# Shaping a minibinder against a bacterial PTS IIA subunit

A histidine on a strand, surrounded by helices and glycine-rich loops, marks our site on the fructose/mannitol-specific IIA subunit of the bacterial phosphotransferase system (PTS).

Target: MATIADLLAEGSIDLSLSAGNKNDTIERMVDLIGASGALVHRDVLLKAVRAREDVGTTGLGDGIAIPHGKCDGVDRPALAFARSDEGVDWGAPDGSLANLVFLIAVPAAAAGNEHLRILASLARNLVKADFRNRLMSASTPQEVRAVLEGINA

Starting 88-residue minibinder: MSEEDLSLSEVIEMFQELFEELKKRIKTLKKEEKPGKLISLVDFLKKEMKIFYKEYLKNSDNKEEAKAEFRLLMMEFKDIKRPLKSLQ

Structure prediction before any mutation:
């Protein structure tokens, strides 16, 4: 079983997200997936993530958003991470802005629950303040991956 | 692309582990802490599970078993939320 860190390429990490709104952030996150080598159809993934977001916000609260998509736009599971010091309005129910954004991309052919497995693993850790604080204070992509090591996907 | 296949029972097990983490957090909530953040997380996860279930049911050969297991999981979401709502 791959760990969450195994899904997150160093090039798929943006510690100084400059996008000012949700739609631009999703687009940036889709482009970050490209660094993993998993992205085969950019616009297909972008459409899938936006379609999921239209069903309802993927903002968890506590500064966290986890946009996600299942589609033919990727050929394997991949994760992107971005941090925004200013925060992005994700429409979270607690009114918080999203400072920590994870994008989960899985192929259409993946087992039907694979994105849910990744999402649950992230969410279980993101409810812990220490875990969130380590992500907020990471200075390098390597430090982000180190925080994610030991989380099974 | 030989990914490990996950069954409904594996998804339920993953959520039950998450429920145990949330139960521990609920037991340690201080009086000045508000449960709204945990309620939001539970509602978010419930929504994602419902989306998964709708797709799973479309392809399931054993729809009655799937419905029964899904119903039990939905009761767990309800049971977790009940004490959190009573603290609001």
């Amino acid at each position: 079983m791959a760990t969450i860190a195994d899904l997150l390429a160093e090039g798929s990490i943006d510690l100084s997200l400059s996008a000012g709104n949700k739609n631009d952030t999703i687009e940036r996150m889709v482009d970050l997936i490209g660094a993993s080598g998993a992205l085969v159809h950019r616009d297909v993934l972008l459409k899938a993530v936006r379609a999921r977001e239209d069903v309802g916000t993927t903002g968890l609260g506590d500064g966290i958003a986890i946009p996600h998509g299942k589609c033919d736009g990727v050929d394997r599971p991949a994760l992107a991470f971005a941090r925004s010091d200013e925060g992005v309005d994700w429409g979270a129910p607690d009114g918080s802005l999203a400072n920590l954004v994870f994008l989960i991309a899985v192929p259409a052919a993946a087992a039907g629950n694979e994105h849910l497995r990744i999402l649950a693993s992230l969410a279980r850790n993101l409810v812990k303040a220490d875990f969130r604080n380590r992500l907020m204070s990471a200075s390098t992509p390597q430090e982000v991956r180190a925080v994610l090591e030991g989380i099974n996907a | 692309m030989s990914e490990e296949d996950l069954s409904l029972s594996e998804v339920i097990e993953m959520f039950q582990e998450l429920f145990e983490e949330l139960k521990k957090r609920i037991k340690t909530l201080k009086k000045e802490e508000k449960p709204g953040k945990l309620i939001s997380l539970v509602d978010f996860l419930k929504k994602e599970m419902k989306i998964f279930y709708k797709e799973y049911l479309k392809n399931s050969d054993n729809k009655e078993e799937a419905k029964a297991e899904f119903r039990l999981l939905m009761m767990e979401f309800k049971d977790i939320k009940r004490p959190l709502k009573s603290l609001q």

All structures and outcomes here are computed, and none has been checked by experiment. Each round edits the reference, meaning the best design so far.

## Round 1

Problem: Binder Met14 lies against target Arg117, and binder Phe44 against target Thr58, Leu60 and Leu119. Ser40 grazes the target, while Met1 makes no stable contact. What does M1F+M14Q+S40F+F44Y do?

Solution: Predicted binding is reduced, and the starting design remains the reference. No reliable bound arrangement emerges, so contacts cannot identify the cause.

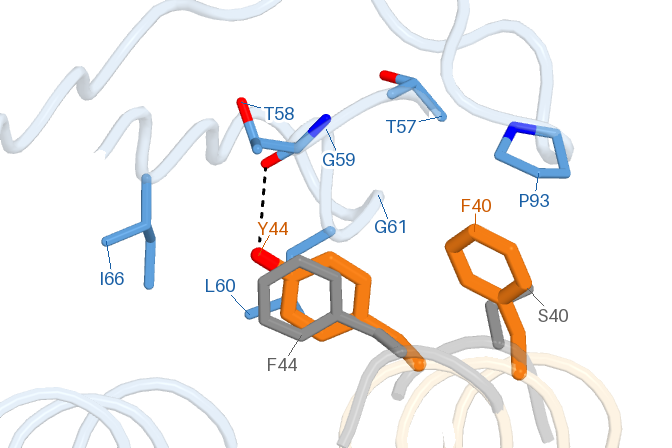
F44Y+S40F, with old side chains gray, new ones orange, and target residues including Thr58, Leu60 and Pro93 blue. Dashes in these pictures mark polar contacts in a single prediction; the text goes by what most predictions agree on, which may be fewer bonds.

## Round 2

Problem: Arg25, in binder helix 1, has no lasting contact with the target. Can R25Y matter?

Solution: The modelled interaction gets stronger, and R25Y is kept. Tyr25 makes no stable contact either, so its effect is probably indirect. Binder Glu21 gains a salt bridge to target Arg124, binder Leu41 meets that same arginine, and binder Lys47 hydrogen-bonds to the backbone of target Thr57.

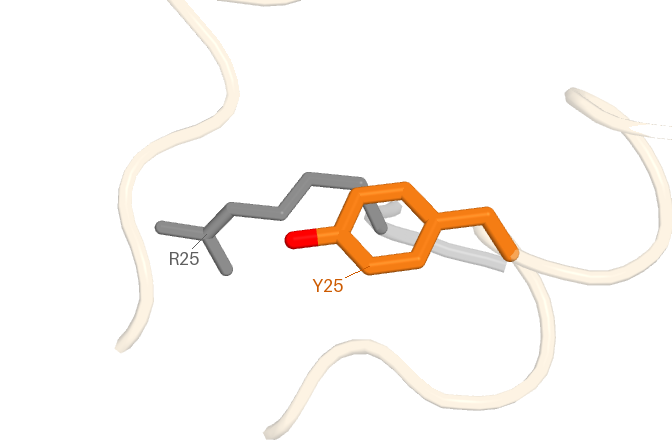
R25Y, with no target residue near enough to draw.

## Round 3

Problem: Ser40, in binder helix 2, only brushes target Leu60. What follows from S40L?

Solution: Predicted binding is improved, and the edit joins the reference. Leu40 rests on target Pro93 and Asp94, so the larger nonpolar side chain likely covers a loop that serine can hardly reach.

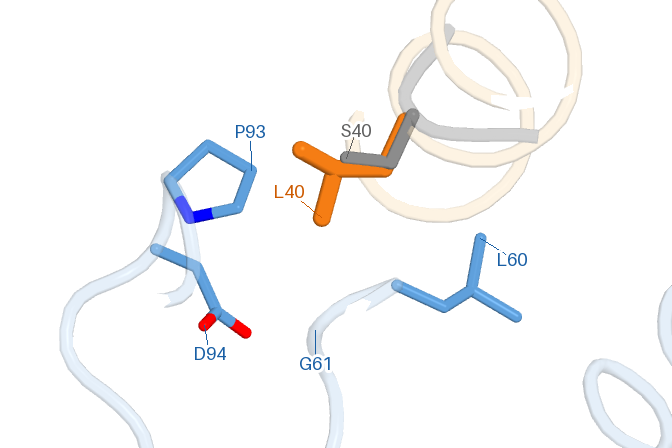
S40L beside target Leu60, Pro93 and Asp94.

## Round 4

Problem: Binder Glu48 forms a salt bridge with target Arg52 and a hydrogen bond with target His68, our strand histidine. Binder Phe15 and Phe52 both touch target Leu116, and Leu40 covers the target's Pro93 loop. How does F15S+L40R+E48I+F52M fare?

Solution: The modelled interaction gets far weaker, so the reference stands. The binder docks differently, with Ser15 and Arg40 disengaged, Ile48 on target Leu60, Leu119 and Ala123, and Met52 on target Leu116 and Ala120. Losing glutamate's polar bonds is one plausible cause among several.

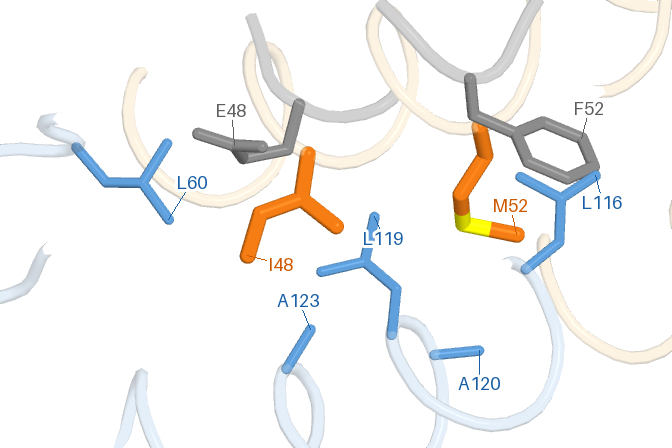
E48I+F52M near target Leu60, Leu116 and Leu119, with the old binder laid onto the new pose.

## Round 5

Problem: Binder Leu18, Leu45 and Lys47 contact target Arg124, Ala120 and Thr57, respectively, and binder Phe52 covers target Gly112, Asn113 and Leu116. Lys47 also sits near the like charge of target Arg52. What about L18I+L45A+K47L+F52V?

Solution: Predicted binding is greatly reduced, and the edits are dropped. The binder shifts, placing Ile18 on target Leu116 and Leu47 on target Arg52 and Gly56. Ala45 loses contact and Val52 retains little, suggesting that lost packing outweighs any relief of charge repulsion.

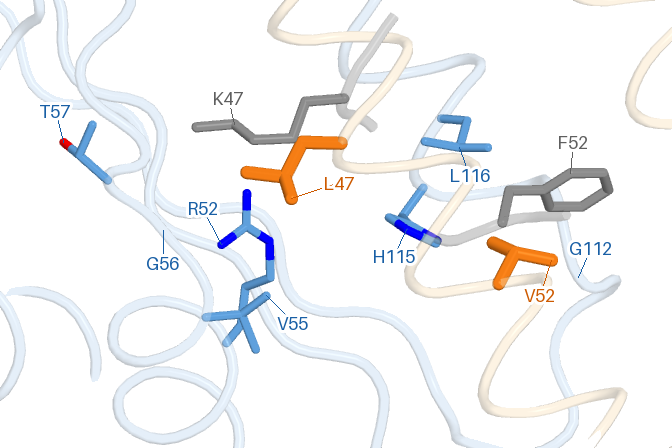
K47L+F52V with target Arg52, Gly56, His115 and Leu116.

## Round 6

Problem: Binder Met14 now spans target Leu116, Arg117 and Ala120. What happens with M14I alone?

Solution: The modelled interaction gets weaker, and methionine stays. Ile14 holds only target Arg117, probably because its shorter, branched side chain lacks methionine's flexible reach.

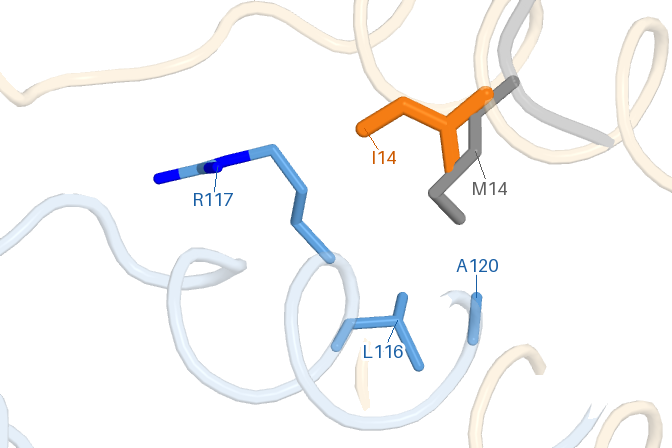
M14I facing target Leu116, Arg117 and Ala120.

## Round 7

Problem: Binder Ser7 touches target Asn113. Binder Lys37 pairs with target Asp62 but lies close to the target's positive Arg132. Lys34 and Phe70 have no stable target partners. Where does S7D+K34D+K37L+F70Y lead?

Solution: Predicted binding is improved, and all four edits enter the reference. Asp7 hydrogen-bonds to the backbone of target Gly112, while Leu37 lies against target Asp62 and Val127. The new bond and reduced repulsion may repay the lost salt bridge, though no single edit can take the credit.

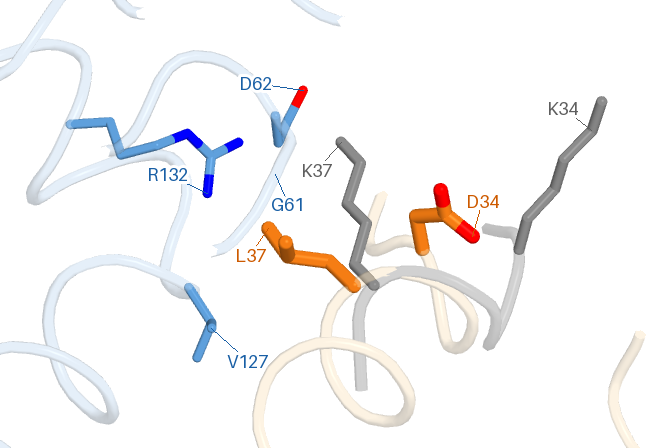
K37L+K34D with target Asp62, Val127 and Arg132.

## Round 8

Problem: Lys78, in binder helix 3, makes no persistent target contact. Does K78N change anything?

Solution: Predicted binding is essentially unchanged, and the reference keeps lysine. Asn78 also stays out of the interface, which fits the result.

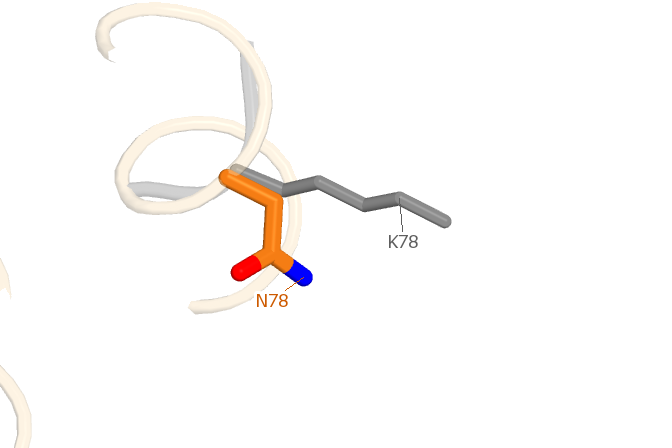
K78N, with no target residue within drawing range.

## Round 9

Problem: Binder Met14 touches target Leu116 and Arg117, and binder Leu41 touches target Ala123, Arg124 and Val127. Lys31 and Glu32 sit in a binder loop outside the interface. What comes of M14I+K31S+E32K+L41A?

Solution: The modelled interaction holds about level, and nothing is carried forward. Ile14 meets target Asn113 and Arg117, while Ala41 only skims the surface. New packing by binder Leu37 and Leu45 may compensate for the shorter side chains.

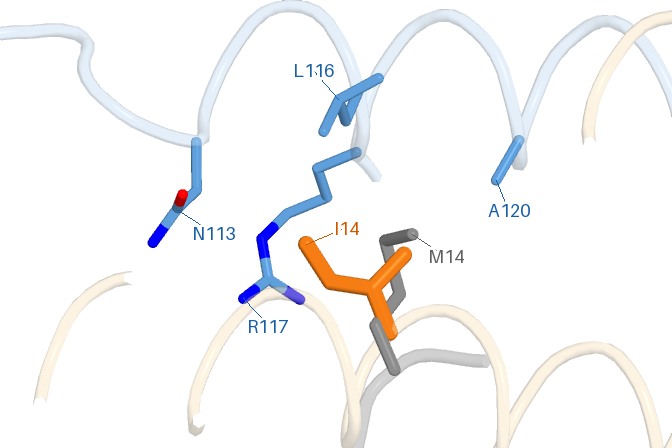
M14I among target Asn113, Leu116 and Arg117.

## Round 10

Problem: Phe77, also in binder helix 3, has no regular target partner. What should we expect from F77K?

Solution: Predicted binding is sharply reduced, so Phe77 stays. Lys77 finds no partner either, yet contacts rearrange, with binder Leu41 leaving target Arg124 and binder Leu45 leaving target Ala120. Direct contacts cannot explain the drop; perhaps the phenylalanine supports the binder's own fold.

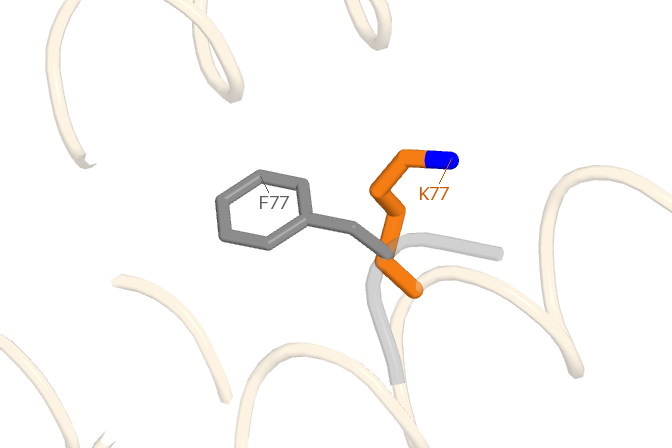
F77K, with no target residue close enough to show.

## Round 11

Problem: Binder Met14 still rests on target Leu116 and Arg117. How does M14Q, similar in length but polar, compare?

Solution: The modelled interaction weakens, and the edit is discarded. Gln14 keeps target Arg117 but loses Leu116, as isoleucine does. An amide presumably suits that nonpolar neighbour less well than methionine.

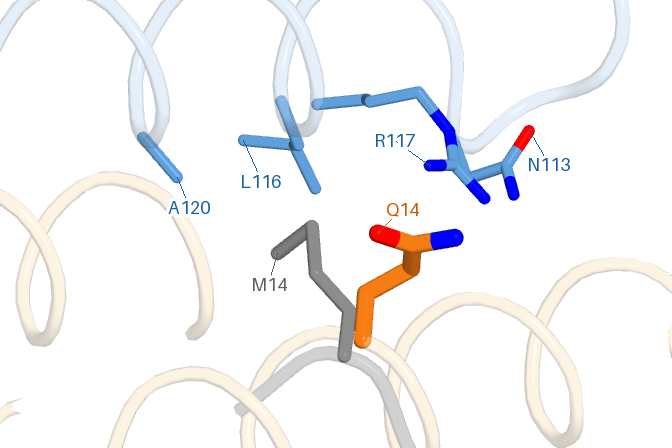
M14Q opposite target Leu116 and Arg117.

## Round 12

Problem: Binder Leu37 touches target Asp62 and Val127, and binder Glu48 bonds to target Arg52 and His68. Met14 has the same partners as before, and Ile26 has none on the target. What does M14I+I26L+L37F+E48P bring?

Solution: Predicted binding is reduced, leaving the reference in place. Phe37 adds target Leu60, Ile64, Leu126 and Arg132, but Ile14 trades target Leu116 for Asn113, and Pro48 retains only target Leu119. Proline removes the polar bonds and may distort helix 2, possibly outweighing the added packing.

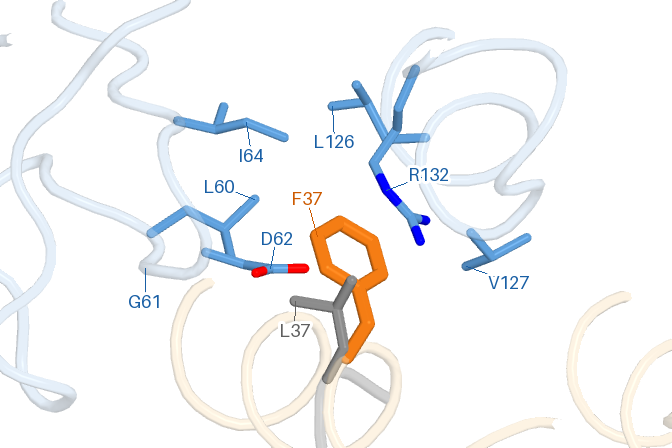
L37F amid target Leu60, Asp62, Ile64, Leu126, Val127 and Arg132.

## Round 13

Problem: Binder Phe44 nestles among target Thr58, Gly59, Leu60, Ile66 and Leu119. Binder Leu18, Leu40 and Lys47 contact target Arg124, the Pro93 loop and Thr57, respectively. What is the effect of L18T+L40Y+F44W+K47G?

Solution: The modelled interaction gets much weaker, and the set is rejected. Trp44 reaches target His68, but Tyr40 keeps only target Pro93, Thr18 makes glancing contact and Gly47 loses the hydrogen bond. Binder Glu21 also loses its salt bridge, so the damage may be cumulative.

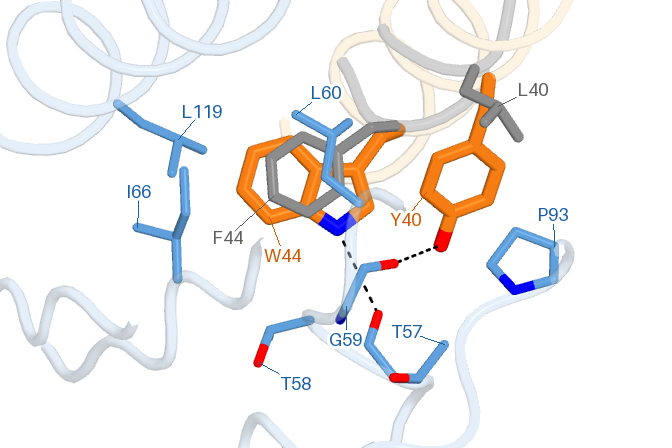
F44W+L40Y with target Thr58, Leu60, Ile66, Pro93 and Leu119.

## Round 14

Problem: Binder Met14 and Leu41 lie along the target helix bearing Leu116 and Val127, while binder Asn59 and Glu69 lack stable target contacts. How does M14I+L41A+N59I+E69K turn out?

Solution: Predicted binding is roughly unchanged, and the reference is retained. Ile14 again meets target Asn113 and Arg117, and Ala41 hardly reaches the target. As in round 9, binder Leu37 and Leu45 gain contacts that may offset the losses.

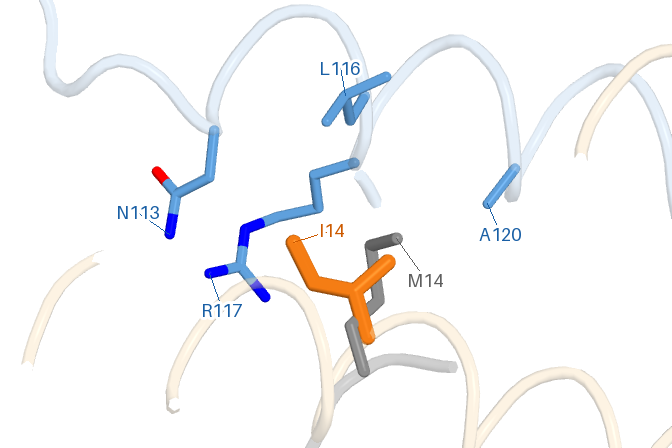
M14I alongside target Asn113, Arg117 and Ala120.

## Round 15

Problem: Binder Asp7 and Phe52 both touch target Gly112, and binder Leu18 leans on target Arg124. Phe44 fills the space around target Leu60 and Ile66. What results from D7N+L18E+F44L+F52H?

Solution: The modelled interaction gets weaker, so we keep the reference. Glu18 forms a salt bridge with target Arg124, but binder Glu21 loses its own. Asn7 lacks the backbone hydrogen bond, Leu44 holds only target Leu60, and His52 makes faint contact. Exchanging salt bridges probably does little to repay these losses.

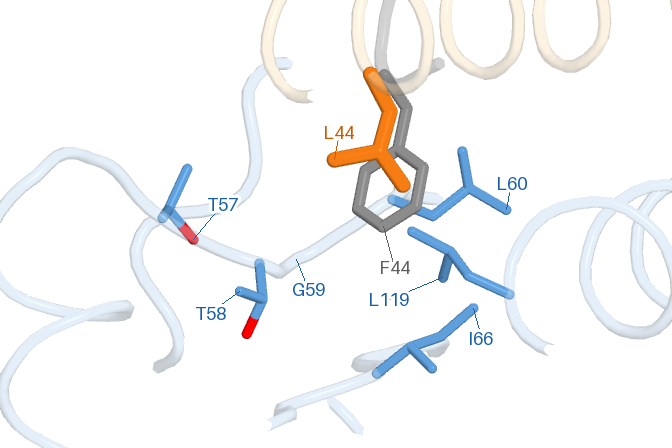
F44L near target Thr58, Leu60, Ile66 and Leu119.

## Round 16

Problem: Binder Asp7 bonds to target Gly112, Glu21 to target Arg124, and Glu48 to target Arg52 and His68. Binder Ile51 lies on target Arg52 and Val55. What do we get from D7H+E21D+E48S+I51T?

Solution: Predicted binding is heavily reduced, and the edits are set aside. His7 engages target Ala111 and Asn113, and Asp21 preserves the salt bridge. Ser48 and Thr51, however, both let go of target Arg52, and the His68 bond disappears. That loss is a likely cause, though it is not tested alone.

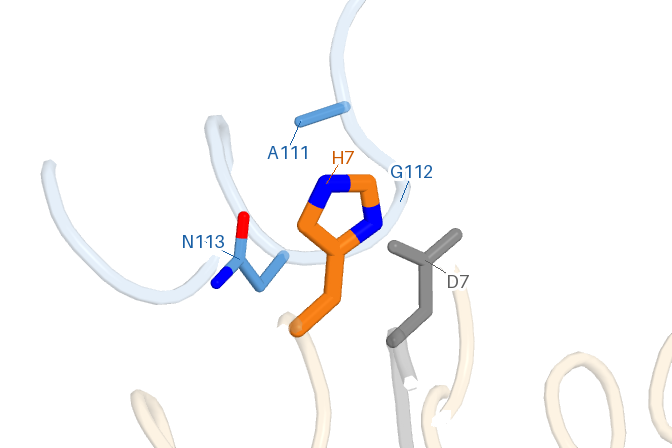
D7H next to target Ala111, Gly112 and Asn113.

## What this target wants

The best design is the reference from round 7, carrying S7D+R25Y+K34D+K37L+S40L+F70Y. Its predicted binding is greatly improved over the start, and its interface is modelled with confidence.

Final design: MSEEDLDLSEVIEMFQELFEELKKYIKTLKKEEDPGLLILLVDFLKKEMKIFYKEYLKNSDNKEEAKAEYRLLMMEFKDIKRPLKSLQ

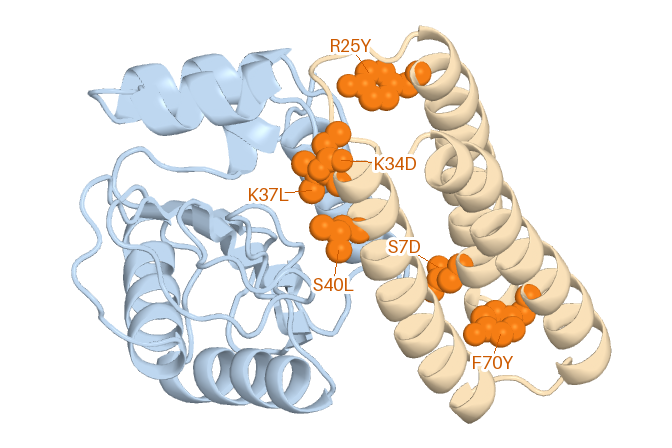
The final complex, with the target pale blue, the binder pale orange, and side chains that differ from the start as orange spheres.

The predictions favor a largely nonpolar face on two helices, with a few well-placed polar groups. On binder helix 2, Leu40 covers target Pro93, Phe44 fits among target Leu60, Ile66 and Leu119, and Glu48 links target Arg52 and His68. Binder Leu37, Leu45, Ile51 and Phe52 extend the packing, and Lys47 bonds to the target backbone. Of these, only position 40 is tested alone.

On binder helix 1, the models prefer flexible Met14 against target Leu116, acidic Glu21 facing target Arg124, and Tyr25, which seems to act indirectly. Asp7 adds a hydrogen bond to the target backbone.

Predicted binding tolerates K78N and, in the combinations tried, L41A. It suffers from isoleucine or glutamine alone at binder position 14, from combinations that replace Phe44, Glu48 or Phe52, and from lysine in place of Phe77, even though that residue lies outside the interface.